Designing a minibinder for 5-hydroxyisourate hydrolase

The target is 5-hydroxyisourate hydrolase from Bacillaceae.

Target sequence: MPALTTHILDLTHGQPAAGVAVEVFFFGSGAEKKKITQSVTNADGRVSEPLVSADEFKAGEYELLYHIGTYFGQKEMNSEGPPFLNRVSVRVSLSEAEAHYHIPLLISPWGYQVYRGS

Starting binder: SDRFVRGVVGLAKNQRMIRTLLAFHLEEFEEGHQARELLRQIIEALYPRADEETREVLREAMRRVNQ

Every structure and binding outcome here is a computer prediction, not a measurement.

1. Do E28H and H33Q improve recognition of the target? No, predicted recognition worsens. In the starting binder, E28 on helix 2 hydrogen-bonds to target H7 and H102 and forms a salt bridge with target R46, while binder H33 rests against H102. The variant cannot be placed reliably, and the two mutations' effects cannot be separated. The starting design remains the running best.

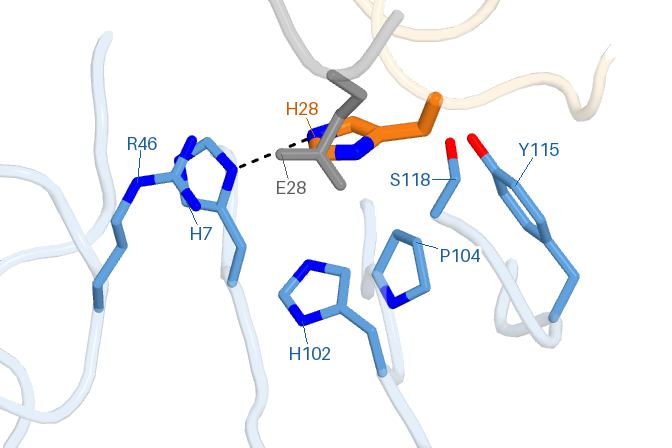
E28H beside target H7, R46 and H102, with the old side chain in gray, the new one in orange and target residues in blue. Throughout, dashed lines are the polar contacts of just the one model drawn; only those that persist from model to model count as bonds in the text.

2. How does E28Q alone affect the favourability of binding? It goes down in the prediction, and no dependable pose emerges. Glutamine has about the size of glutamate and can still hydrogen-bond, but it has no charge to pair with target R46. That suggests the negative charge matters here, and the binder keeps E28.

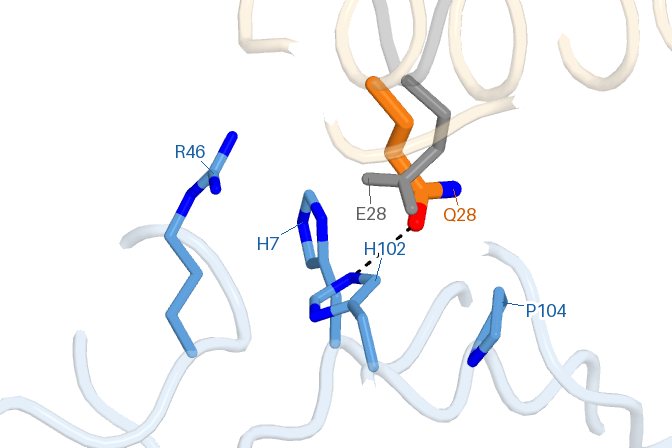
E28Q with target H7, R46, H102 and P104.

3. What's the verdict on V8L with H25F? Favourable: predicted binding improves. On binder helix 1, the longer L8 keeps valine's contact with target Q113 and also reaches Y115. On helix 2, F25 still lies against target Y115 but gives up histidine's hydrogen bond to it and the contact with target L106. Binder L21 now meets L106, and binder Q34 hydrogen-bonds to Y115. More nonpolar surface around that tyrosine may explain the gain, though neither mutation can be credited alone. Both enter the running best.

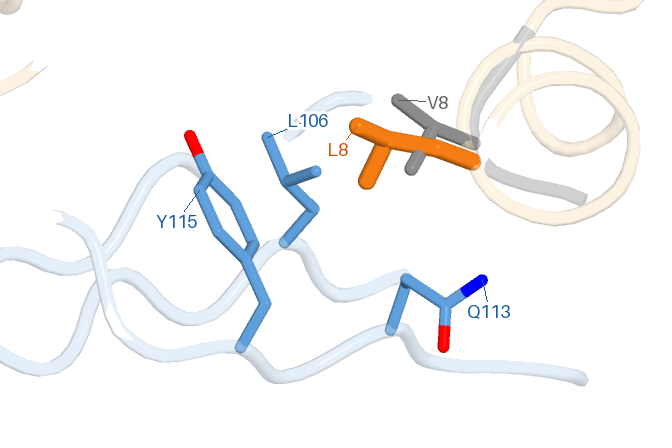
V8L with target L106, Q113 and Y115.

4. Do A12Y, R16N and E28K hurt binding? Yes, predicted binding suffers badly, leaving no reliable pose. Binder A12 only grazes target L11, and binder R16 hydrogen-bonds to the backbone of target T12. E28K puts a positive charge where the binder faces target R46, so repulsion is plausible, although the other two mutations may contribute. None is kept.

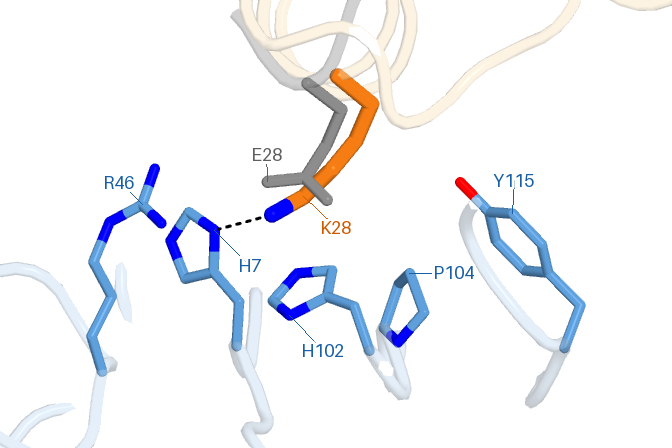
E28K with target H7, R46 and H102.

5. Do F24H and E27Y give better recognition of the target? No, predicted recognition is far worse. Binder F24 sits on a largely nonpolar patch of target H7, L9, P104 and L106, and binder E27 pairs with target R46. The mutations make the ring more polar and remove a charge, either of which could be costly. The variant has no trustworthy placement and is dropped.

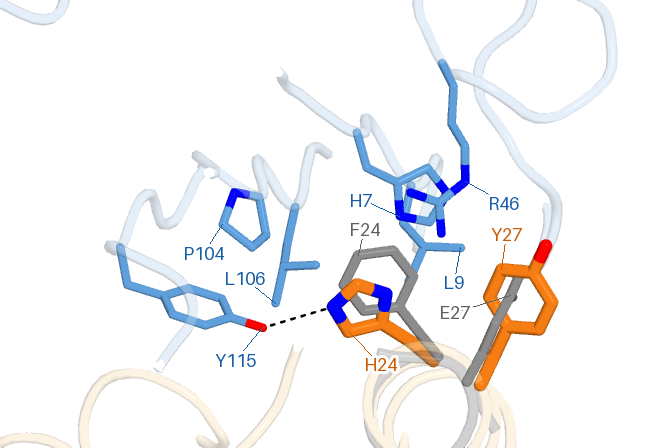
F24H and E27Y with target H7, L9, R46, P104 and L106.

6. What happens to the favourability of binding with M17E? It is predicted to go up. On binder helix 2, methionine touches target L11 and T12, whereas glutamate touches only L11. No new salt bridge or hydrogen bond appears, so the contacts do not explain the gain. M17E joins the running best.

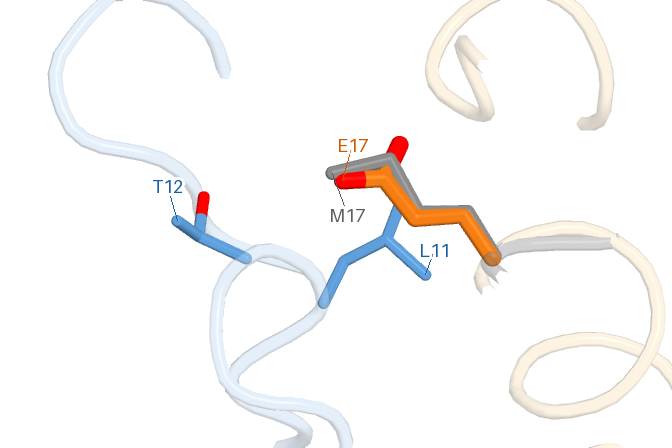
M17E with target L11 and T12.

7. What's the verdict on F4A, Q34F and L39M? Unfavourable, with much weaker predicted binding. Trimming binder F4 to alanine removes its contact with target Y115, and binder F34 packs against that tyrosine where glutamine offers a hydrogen bond. Position 39, on binder helix 3, has no consistent target contact with either side chain. The losses around Y115 are a plausible cause, and all three mutations are discarded.

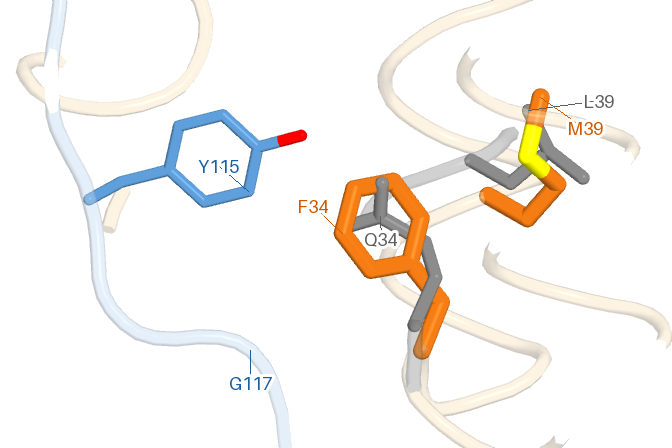
Q34F and L39M with target Y115 and G117.

8. Is binding harmed by L11N, K13V and F24T? Yes, it is predicted to fall sharply, and the binder's position becomes uncertain. In the running best, binder L11 nestles against the target's L11, L106, G111 and Y112, while binder K13 just brushes target W110. Making binder positions 11 and 24 polar probably weakens two hydrophobic anchors at once. The running best stands.

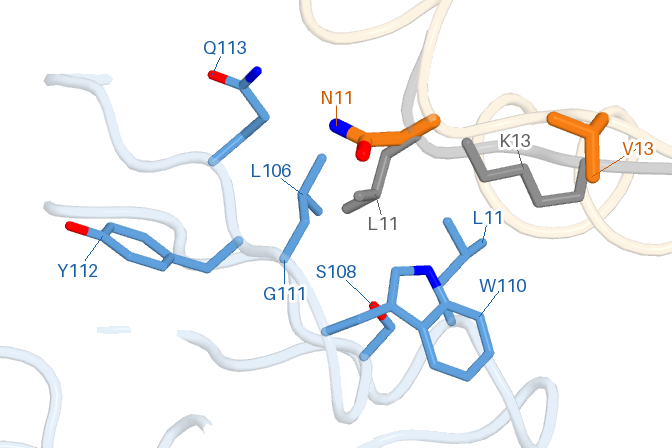
L11N and K13V laid onto the earlier design's pose, with target L11, L106, W110, G111 and Y112.

9. Does T20A improve recognition of the target? No; predicted recognition is essentially unaffected. Threonine on binder helix 2 contacts target L9, L11 and G14, while the smaller alanine reaches only G14. Its contacts with the two leucines therefore seem to add little. The running best retains T20.

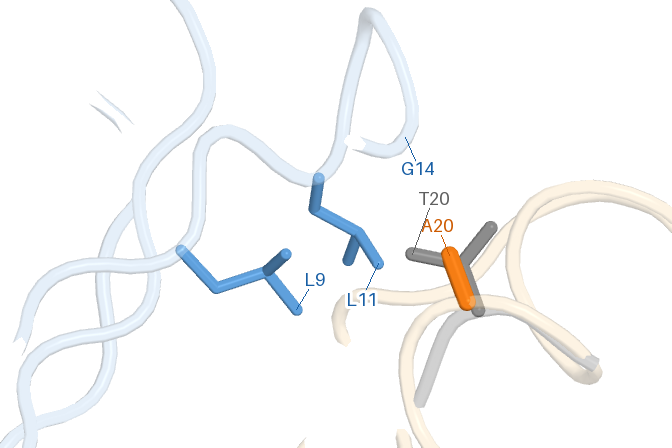
T20A with target L9, L11 and G14.

10. How does F24Q change the favourability of binding? It drops steeply in the prediction, with no convincing pose. Glutamine is flexible and polar, a poor substitute for a flat hydrophobic ring over target L9, P104 and L106. This single mutation points to binder F24 as an anchor, consistent with the combinations containing F24H and F24T. F24 stays.

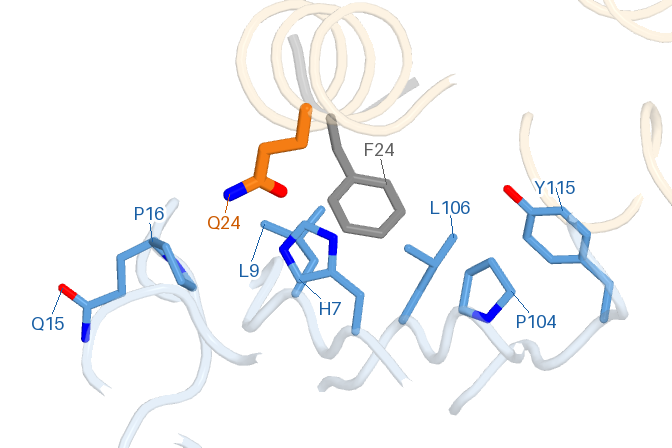
F24Q laid onto the earlier design's pose, with target H7, L9, P104 and L106.

11. What's the verdict on F4Y, E27D and E31L? Unfavourable: modelled binding is far weaker. F4Y adds a hydroxyl to the ring beside target Y115, E27D shortens an acid that pairs with target R46, and E31L removes another acid at the edge of that arginine. Poorer charge pairing is possible, but without a reliable pose the cause remains open. The set is dropped.

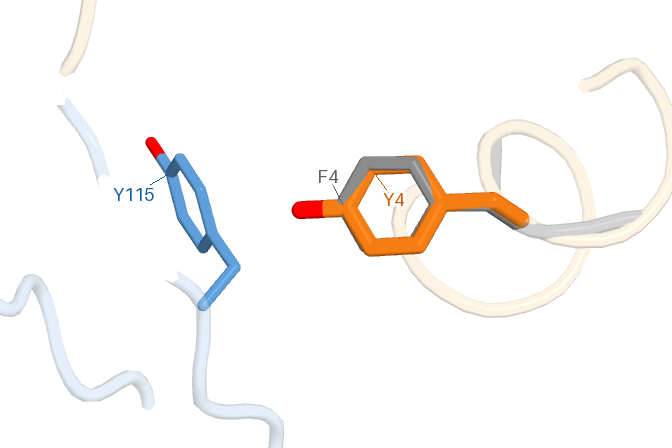
F4Y laid onto the earlier design's pose, with target Y115.

12. Do L11V, E28N and H33I come at a cost to binding? Yes, the predicted cost is large. Binder V11 touches target L11 and Q113 but misses L106, G111 and Y112. Binder N28 still hydrogen-bonds to target H7 and H102 but has no salt bridge to R46, and binder I33 loses histidine's contacts with target H100, H102 and S118. Any of these losses could matter, and no mutation carries forward.

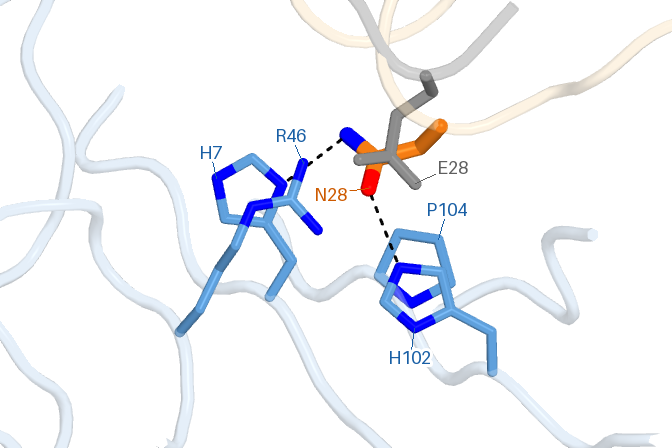
E28N with target H7, R46, H102 and P104.

13. Do G7R, L11F and T20A improve recognition of the target? Yes, predicted recognition improves. Binder R7 both hydrogen-bonds to and lies against target Q113, where glycine offers only a backbone hydrogen bond. Binder F11 keeps leucine's partners and adds target I107, W110 and Q113. Since T20A alone is neutral in trial 9, the gain probably comes from helix 1. All three mutations enter the running best.

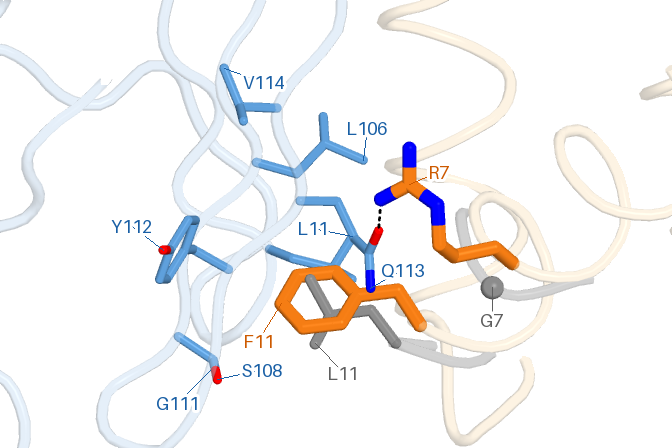
L11F and G7R with target L11, L106, G111, Y112 and Q113.

14. How does the reversal F11L affect the favourability of binding? It is computed to go down. Leucine loses the ring's contacts with target I107, W110 and Q113. With binder R7 and A20 unchanged, this isolates a benefit from F11, probably because the broad ring covers more of the target's surface. F11 is kept.

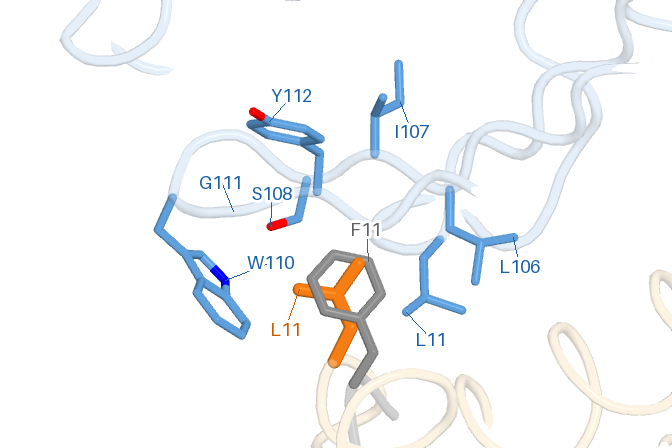
F11L with target L11, L106, I107, W110, G111 and Y112.

15. What's the verdict on A12G with L21F? Unfavourable, with far weaker predicted binding and no settled pose. Binder A12 has only a glancing contact with target L11, while binder L21 rests on target L106. Phenylalanine may be too bulky there, or glycine may loosen the loop after helix 1. The trial cannot distinguish these, and neither is kept.

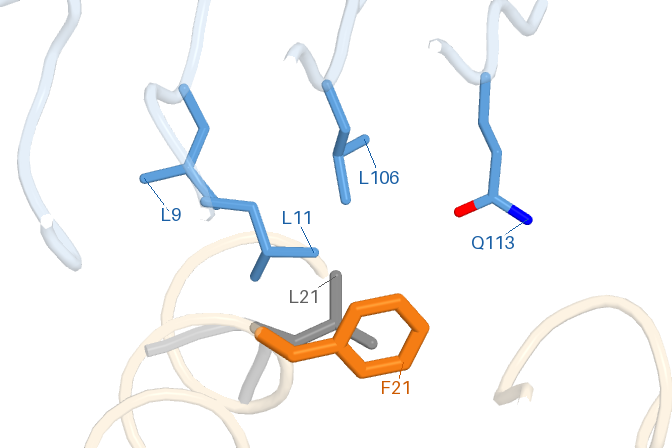
L21F with target L9, L11, L106 and Q113.

16. Do F11I and E31K hurt binding? Yes, modelled binding suffers greatly. Binder I11 loses target I107, W110 and G111, again suggesting that a smaller aliphatic side chain cannot replace the ring. Binder K31 still touches target R46, but like charges now meet in place of a salt bridge. Both may contribute, and the running best is unchanged.

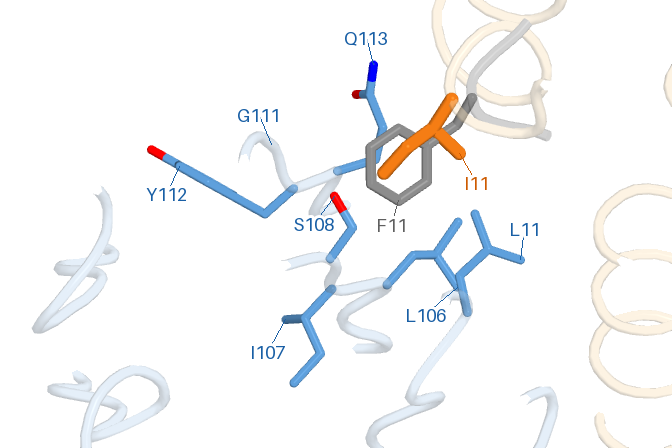
F11I with target L11, L106, I107, G111, Y112 and Q113.

17. Does L8F give better recognition of the target? No, predicted recognition worsens. Binder F8 keeps target Q113 and Y115 and adds L106, while binder E28 no longer packs against target H7. The larger ring may nudge the binder out of position, though the contacts do not settle this. L8 stays.

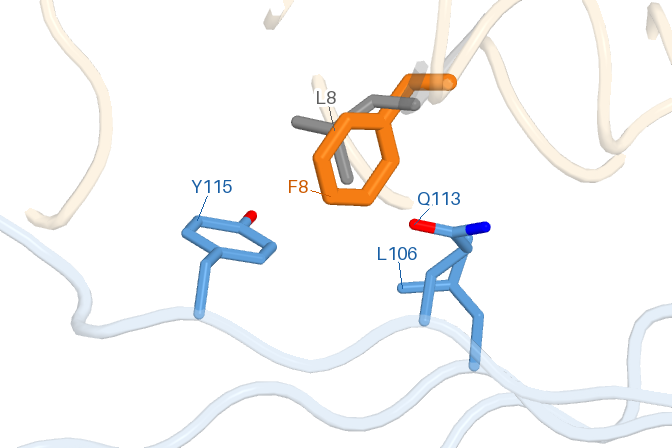
L8F with target L106, Q113 and Y115.

The overall best is the design from trial 13, carrying G7R, V8L, L11F, M17E, T20A and H25F. It is predicted to bind far better than the start, and its interface is modelled with confidence.

Final binder: SDRFVRRLVGFAKNQREIRALLAFFLEEFEEGHQARELLRQIIEALYPRADEETREVLREAMRRVNQ

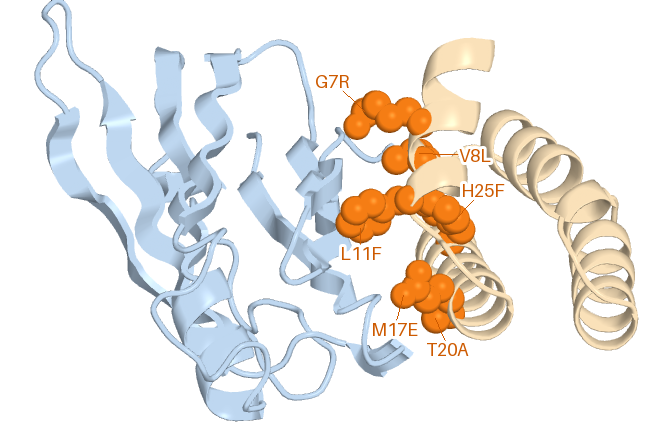
The final complex, with the target in pale blue, the binder in pale orange and side chains that differ from the start as orange spheres.

The predictions favour a binder with two aromatic anchors: F24 over target H7, L9, P104 and L106, and F11 against target L11, L106, I107 and W110 through Q113. They also favour glutamates facing target R46. The evidence is clearest for binder E28, which hydrogen-bonds to target H7 and H102 as well, while E27 and E31 are only changed alongside other residues.

Around this core, the favoured binder sets F4, L8, F25 and Q34 against target Y115, R7 against target Q113, L21 against target L106 and H33 against target H102, though most of these are not tested singly. Binder position 17 prefers glutamate to methionine, and position 20 accepts threonine or alanine. The predictions argue against polar replacements for binder F24, smaller side chains at position 11, neutral or positive residues opposite target R46, and extra bulk beyond leucine at position 8 and possibly 21.